# Shaping a minibinder against a DNA-deoxyinosine glycosylase

A glutamate in a loop near the amino terminus marked the binding site on this DNA-deoxyinosine glycosylase from Candidatus Fimimonas, and the starting 68-residue minibinder met it with a cluster of arginines. All structures and binding outcomes described here were predicted by computer rather than measured.

Target sequence: MILQGFAPVFDENSRILVLGSFPSVKSRRTEFYYGNNRNRFWHVMQQAFGGSIRTKEDKISLCLANGIALWDIVQSCTAKGSLDSSLRNVSLVDLSLLNGCPLQKILCNGALAYKLVVKAYGGSLPVFKMPSTSPANVRFDGQVWIRALTGKE

Starting binder: MIRRILVREAIRRLRRTGRRLVDFTIKRGDKTYTVYARIRPNGRLRLYVYILSKRNPQYTLEIIDVKI

The two are predicted to dock like this:
Amino acid sequence: MILQGFAPVFDENSRILVLGSFPSVKSRRTEFYYGNNRNRFWHVMQQAFGGSIRTKEDKISLCLANGIALWDIVQSCTAKGSLDSSLRNVSLVDLSLLNGCPLQKILCNGALAYKLVVKAYGGSLPVFKMPSTSPANVRFDGQVWIRALTGKE
Amino acid sequence: MIRRILVREAIRRLRRTGRRLVDFTIKRGDKTYTVYARIRPNGRLRLYVYILSKRNPQYTLEIIDVKI
């Protein structure tokens, strides 16, 4: 069965691109980025910028208001069952879709996203490996994300 | 024709919810249209239309700006 990633979230003001690898099972069930309520991404966003993260529309608005674009580097893949642990027959997104955005840096959510982006991205923007916001990352440090998202030390 | 359908649906949802941003998906033919639509500060409506088809599994983007 072929699985598709989400459409990106961005506009003409997007300055920071956050890239995951591929939506988790729980995110696909809720039909939006980082939809597991134990995932720390939206908590970090609220901590960094304030505002509401209650609804999908709130989340999109928070990203756009603060110049944050969202996407995943894997466009499509195949899976057996419901396991998130491995991706097969991977097709990557075309990042040139975002060429019109004033992007300044790319933040990769976790090691797999970082590995794929470094392999696939031939541009000049700085690419950073960020600690995974997944609940599986028991050593999560949200301040790393907050500093990267806000530009503050 | 699809442009008019997407714009009309965006306006309907914005008016119904009172929000400044809505999102929705419409499937038509072999294409899926994922739309984020917002009212910009200048009062104009902008739709970001992400199109995925069975023939081309990569998203393409159309931006629609309308005066409302």
């Amino acid at each position: 069965m072929i699985l598709q990633g989400f459409a990106p979230v961005f506009d003409e003001n997007s300055r920071i691109l956050v890239l995951g690898s591929f939506p988790s099972v729980k995110s696909r069930r809720t039909e939006f980025y980082y939809g597991n309520n134990r995932n720390r991404f939206w908590h970090v966003m609220q901590q960094a910028f304030g505002g509401s993260i209650r609804t999908k529309e709130d989340k999109i608005s928070l990203c756009l208001a603060n110049g944050i674009a969202l996407w995943d580097i894997v466009q499509s893949c195949t899976a057996k069952g419901s396991l998130d642990s491995s991706l097969r027959n991977v097709s990557l997104v075309d990042l040139s879709l975002l060429n019109g955005c004033p992007l300044q840096k790319i933040l990769c959510n976790g090691a797999l996203a970082y590995k794929l982006v470094v392999k696939a991205y031939g541009g000049s923007l700085p690419v950073f490996k960020m600690p995974s916001t997944s609940p599986a990352n028991v050593r999560f440090d949200g301040q790393v994300w907050i500093r990267a998202l806000t530009g503050k030390e | 024709m699809i442009r008019r359908i997407l714009v009309r649906e965006a306006i309907r949802r914005l008016r119904r919810t009172g929000r400044r941003l809505v999102d929705f998906t419409i499937k038509r033919g072999d294409k899926t249209y994922t739309v984020y639509a917002r009212i910009r500060p200048n009062g104009r409506l902008r739709l970001y239309v992400y199109i995925l088809s069975k023939r081309n599994p990569q998203y393409t983007l159309e931006i629609i700006d309308v005066k409302i």

That glutamate, target Glu12, formed salt bridges with binder Arg38, Arg40 and Arg46, while binder Tyr36, Tyr48 and Tyr50 lay along the same target loop. On one flank, binder Leu21 and Asp23 faced the target helix carrying Lys56, Glu57 and Ile60. On the other, a binder loop set Tyr59 against target Phe6, Ala7 and Pro8. Each candidate was made from the running best, initially this starting design, and compared with it.

## The target helix and the opposite flank

The first candidate carried the swaps L21H and D23W, and its predicted binding was weaker. His21 traded leucine's packing on target Glu57 and Ile60 for a hydrogen bond to the Glu57 backbone and contact with Ser61. Trp23 reached target Ala7, Pro8 and Val9 but gave up the salt bridge to Lys56. The wider coverage apparently did not repay these losses.

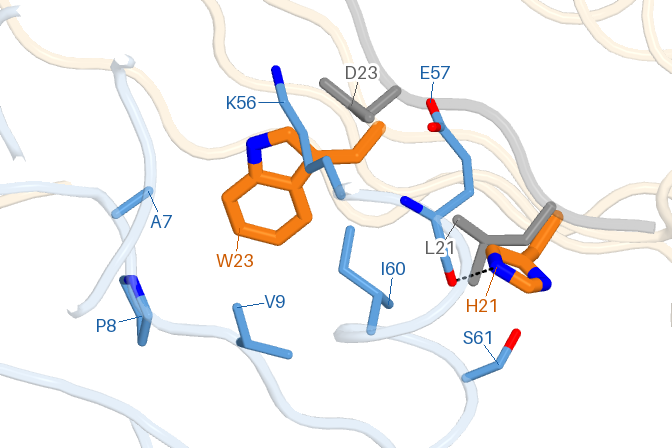
L21H and D23W near target Val9, Lys56, Glu57 and Ile60, with old side chains gray, new ones orange and target residues blue. Only one of the repeated predictions is pictured each time, with dashes for its possible hydrogen bonds; the text counts only contacts that most of the models share.

Pairing L52V with Q58N also weakened predicted binding. The shorter valine on the binder's third strand hardly reached target Gln4. In the adjoining loop, Gln58 had hydrogen-bonded to the backbone of target Leu92 and Asp94, whereas Asn58 turned to Gln75. Either shortening could have been responsible.

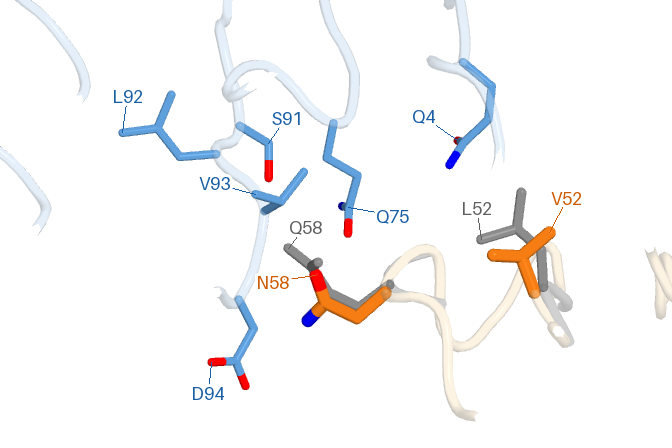
L52V and Q58N with target Gln4, Gln75, Leu92 and Asp94.

L21S alone gave weaker predicted binding. Leucine had reached from its binder loop onto target Glu57 and Ile60, but serine only grazed Ser61. A small polar group probably left too much of the helix uncovered.

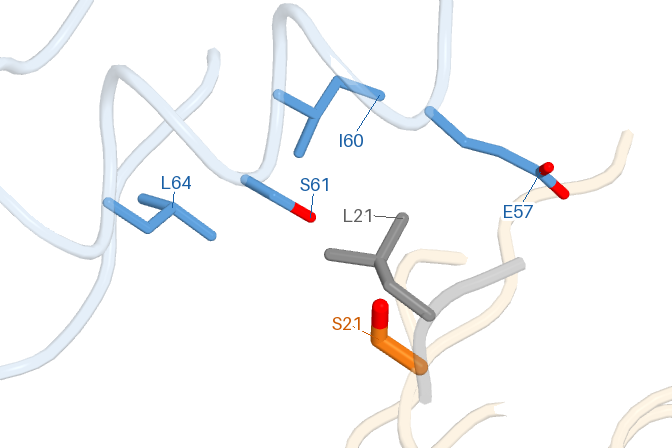
L21S beside target Glu57, Ile60 and Ser61.

With D23Q and Y59D together, predicted binding was far weaker. The binder could not be placed reliably, so its new contacts were unknown. The swaps removed both the charge paired with target Lys56 and the ring lying on target Phe6, Ala7 and Pro8, plausibly loosening both flanks.

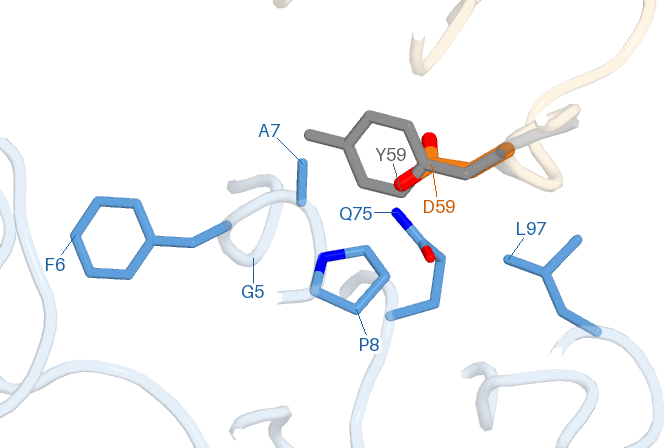
Y59D, laid onto the earlier design's pose, near target Phe6, Ala7 and Pro8.

The single swap D23S made predicted binding much weaker. Aspartate, on the binder's first strand, had rested against target Lys56 and Ile60. Serine offered less reach and no charge, and no dependable arrangement of the complex emerged.

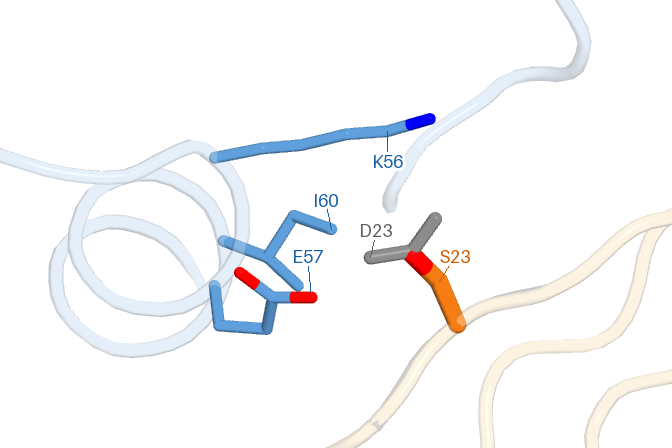
D23S, laid onto the earlier design's pose, near target Lys56, Glu57 and Ile60.

D23N likewise left predicted binding far weaker and the binder's placement uncertain. Asparagine is close to aspartate in shape but neutral. This suggested that a short side chain here depended on the salt bridge to target Lys56, despite the like charge of nearby Glu57.

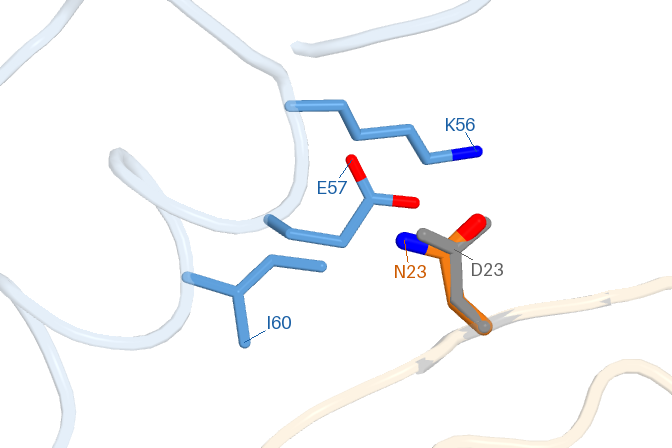
D23N, laid onto the earlier design's pose, beside target Lys56, Glu57 and Ile60.

Predicted binding was weaker for L21F. Phenylalanine kept leucine's contact with target Ile60 but lost Glu57, so shape seemed to matter here as well as hydrophobicity.

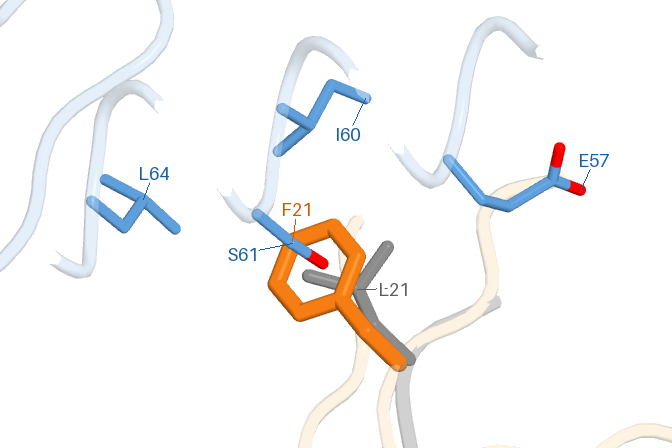
L21F facing target Glu57, Ile60 and Leu64.

## The binder's strands and the loop beside target Gln75

The next candidate combined D23Y with Y59W, and predicted binding became stronger. Tyr23 replaced the salt bridge with packing against target Phe32, Lys56, Glu57 and Ile60, plus a backbone hydrogen bond with Glu57. Trp59 still covered target Phe6, Ala7 and Pro8, and hydrogen-bonded to the backbone of Phe6 instead of Gly5 and Ala7. Binder Tyr36 also gained contacts with target Leu64 and the Phe10 backbone. Well-fitted aromatic packing could evidently stand in for the charge pair, although neither swap was tested alone. Both were carried into the new running best.

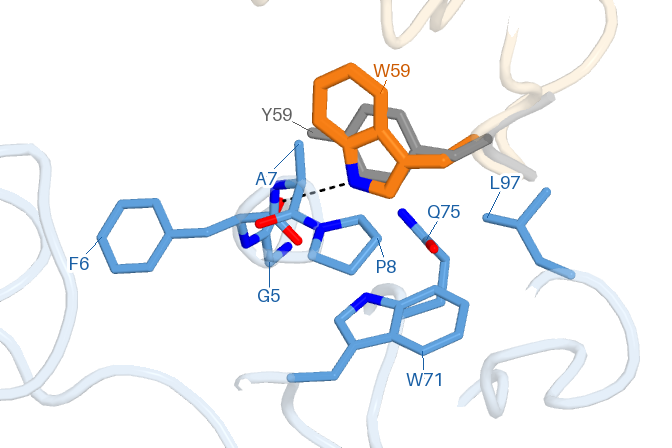
Y59W against target Phe6, Ala7, Pro8 and Trp71.

R8E with L52W produced far weaker predicted binding. Position 8, in the binder's first helix, had no lasting target contact with either side chain. Trp52 packed against target Gln4 as leucine had and added a hydrogen bond, so the contacts did not explain the loss.

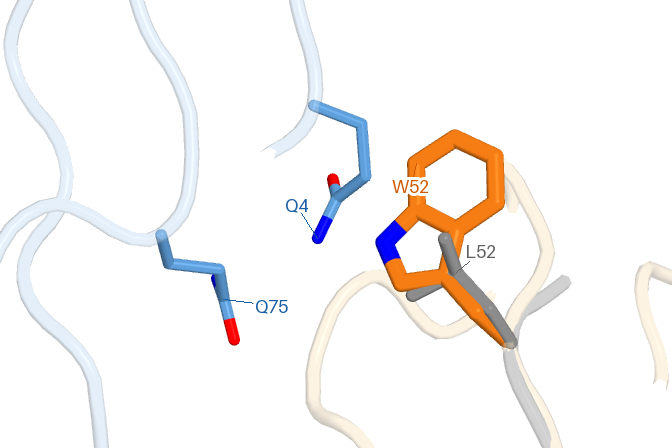
L52W near target Gln4 and Gln75.

When L21R accompanied Y23Q, predicted binding was much weaker. Arg21 left the target helix for a salt bridge with Asp11, and Gln23 retained only Ile60 among tyrosine's target partners. Binder Tyr36 lost its recent gains too. The new charge pair seemed a poor exchange for this packing.

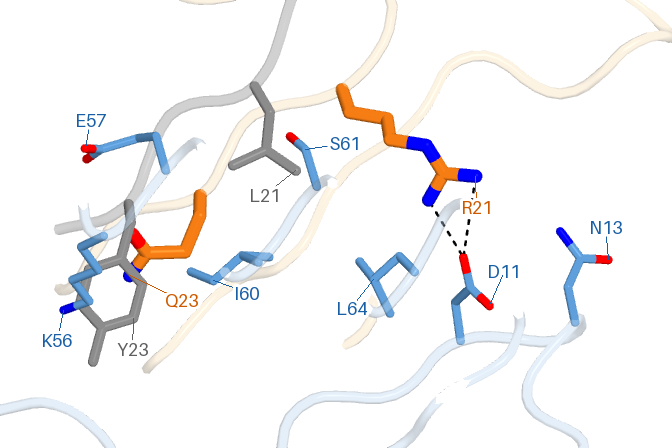
L21R and Y23Q with target Asp11, Lys56, Glu57 and Ile60.

On its own, L52W weakened predicted binding. Tryptophan again added a hydrogen bond to the packing on target Gln4, leaving the cause unclear. The loss was smaller than with R8E included, which implied a separate cost for that charge reversal, perhaps through the binder's fold or its overall charge.

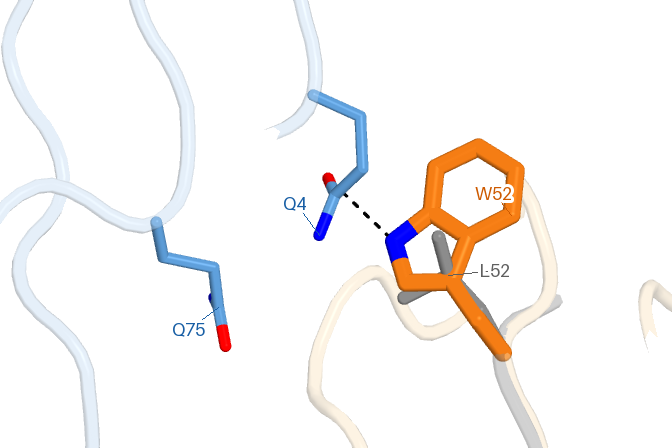
L52W as a single swap beside target Gln4 and Gln75.

A candidate bearing P57S and W59M showed far weaker predicted binding. Pro57 had made a backbone hydrogen bond with target Gln75, whereas Ser57 engaged Glu31. Met59 merely brushed the target loop that tryptophan had covered, and packing on the target helix thinned as well. Losing the flat ring, the rigid proline or both may have let the binder shift.

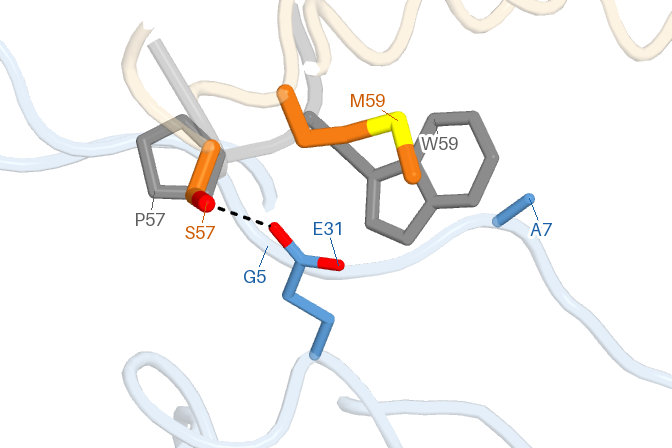
P57S and W59M near target Gly5, Ala7 and Glu31, with the old binder laid onto the new pose.

Q58N with W59Y left predicted binding about the same, and the running best stood. Asn58 lost glutamine's hydrogen bonds to the backbone of target Leu92 and Asp94. Tyr59 preserved the aromatic packing and bonded to the backbone of target Gly5 and Ala7. Either ring appeared workable at 59, hinting that Tyr23 had contributed to the earlier gain.

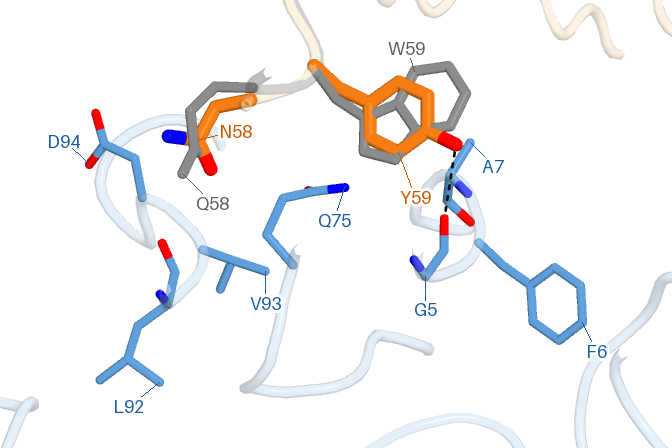
Q58N and W59Y with target Gly5, Ala7, Gln75, Leu92 and Asp94.

## The third strand and the rim of the interface

Predicted binding grew stronger with R44I and N56R, and both swaps joined the running best. Neither position 44 on the binder's third strand nor 56 in the following loop touched the target steadily, before or after. Binder Pro57 even lost its backbone hydrogen bond with target Gln75, so the contacts offered no explanation.

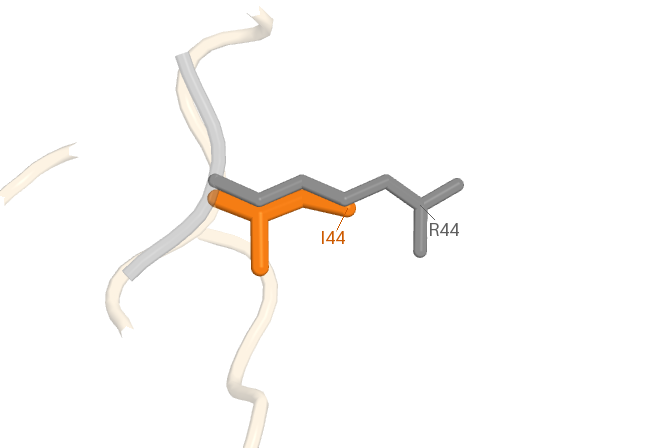
R44I, with no target residue close enough to be drawn.

Y50A strengthened predicted binding and was carried forward. Tyrosine had spanned target Ala7, Pro8 and Phe10, while alanine touched only Ala7. However, binder Tyr48 now reached target Phe10, Arg38 regained a salt bridge with target Glu12, and Pro57 recovered its bond with target Gln75. Removing bulk may have let the sheet settle more favorably, even though binder Gln58 lost its hydrogen bonds to the target backbone.

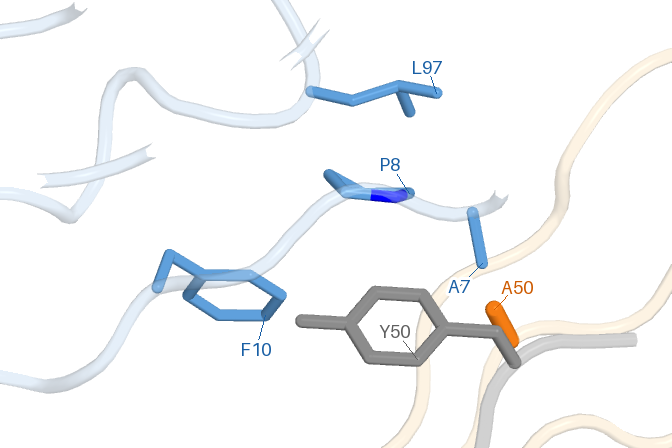
Y50A beside target Ala7, Pro8 and Phe10.

After R40K and P57Y, predicted binding was essentially unchanged, and neither swap was kept. Lys40 maintained arginine's salt bridge to target Glu12. Tyr57 retained the backbone bond with target Gln75 and added packing on Ile2, while binder Tyr23 lost its backbone bond with target Glu57. These small changes may have offset each other.

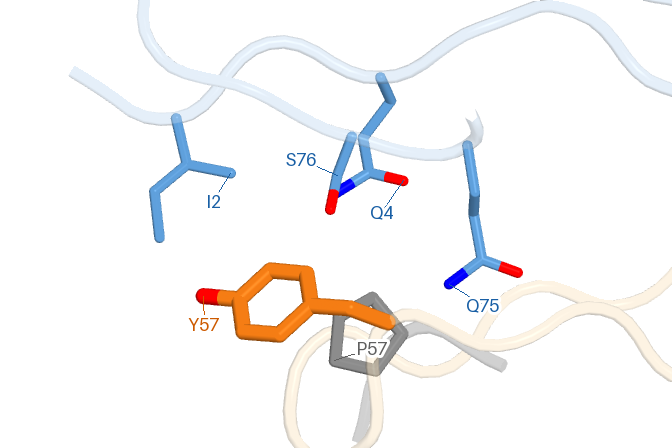
P57Y near target Ile2, Gln4 and Gln75.

L21V made predicted binding far weaker. Valine touched target Ile60 and Ser61 but no longer Glu57. Every replacement tried at binder position 21 had lost that packing on Glu57, suggesting that leucine's length and branching suited the helix particularly well.

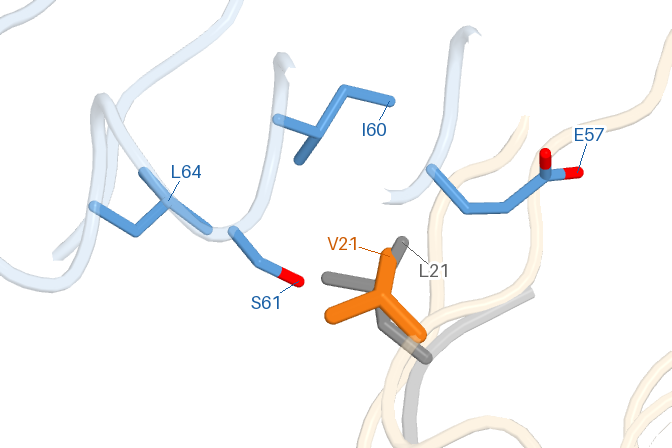
L21V against target Glu57, Ile60 and Ser61.

## What the target wants from a binder

The overall best design carried D23Y, R44I, Y50A, N56R and Y59W. Its predicted binding was far stronger than the starting design's, and its interface was modelled with confidence.

Final binder: MIRRILVREAIRRLRRTGRRLVYFTIKRGDKTYTVYARIRPNGILRLYVAILSKRRPQWTLEIIDVKI

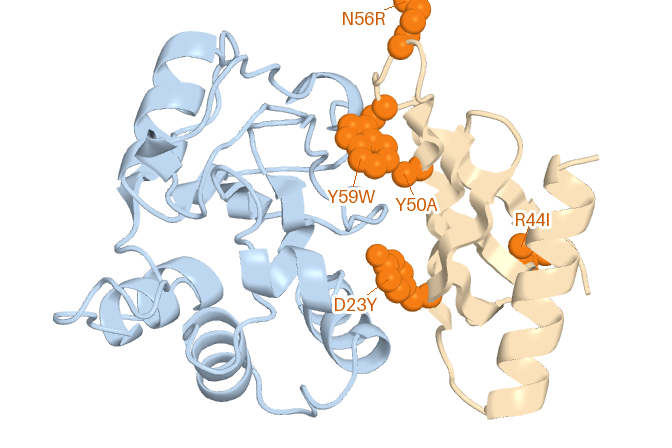
The whole final complex, with the target pale blue, the binder pale orange and side chains that differ from the start as orange spheres.

At the target helix, the predictions favored binder Leu21 across Glu57 and Ile60, with binder Tyr23 extending the packing to target Phe32 and Lys56. On the other flank they favored tryptophan or tyrosine at binder position 59, against target Phe6 and Ala7, and leucine at 52 beside target Gln4.

Between the flanks, binder Tyr36, Tyr48 and Leu61 covered the target loop, and alanine served better than tyrosine at 50. Positive side chains at binder positions 38, 40 and 46 complemented target Asp11 and Glu12, although the need for those charges was never tested. Binder Ile44 and Arg56 helped as a pair, for reasons unknown.

The predictions argued against replacing binder Leu21, placing small neutral polar residues at 23, enlarging 52 to tryptophan or reversing the charge at 8. Candidates lacking an aromatic ring at 59 also fared poorly, though each carried a second swap. Overall, the models favored side chains sized to their patch of the target, and an added hydrogen bond or salt bridge did not ensure stronger predicted binding.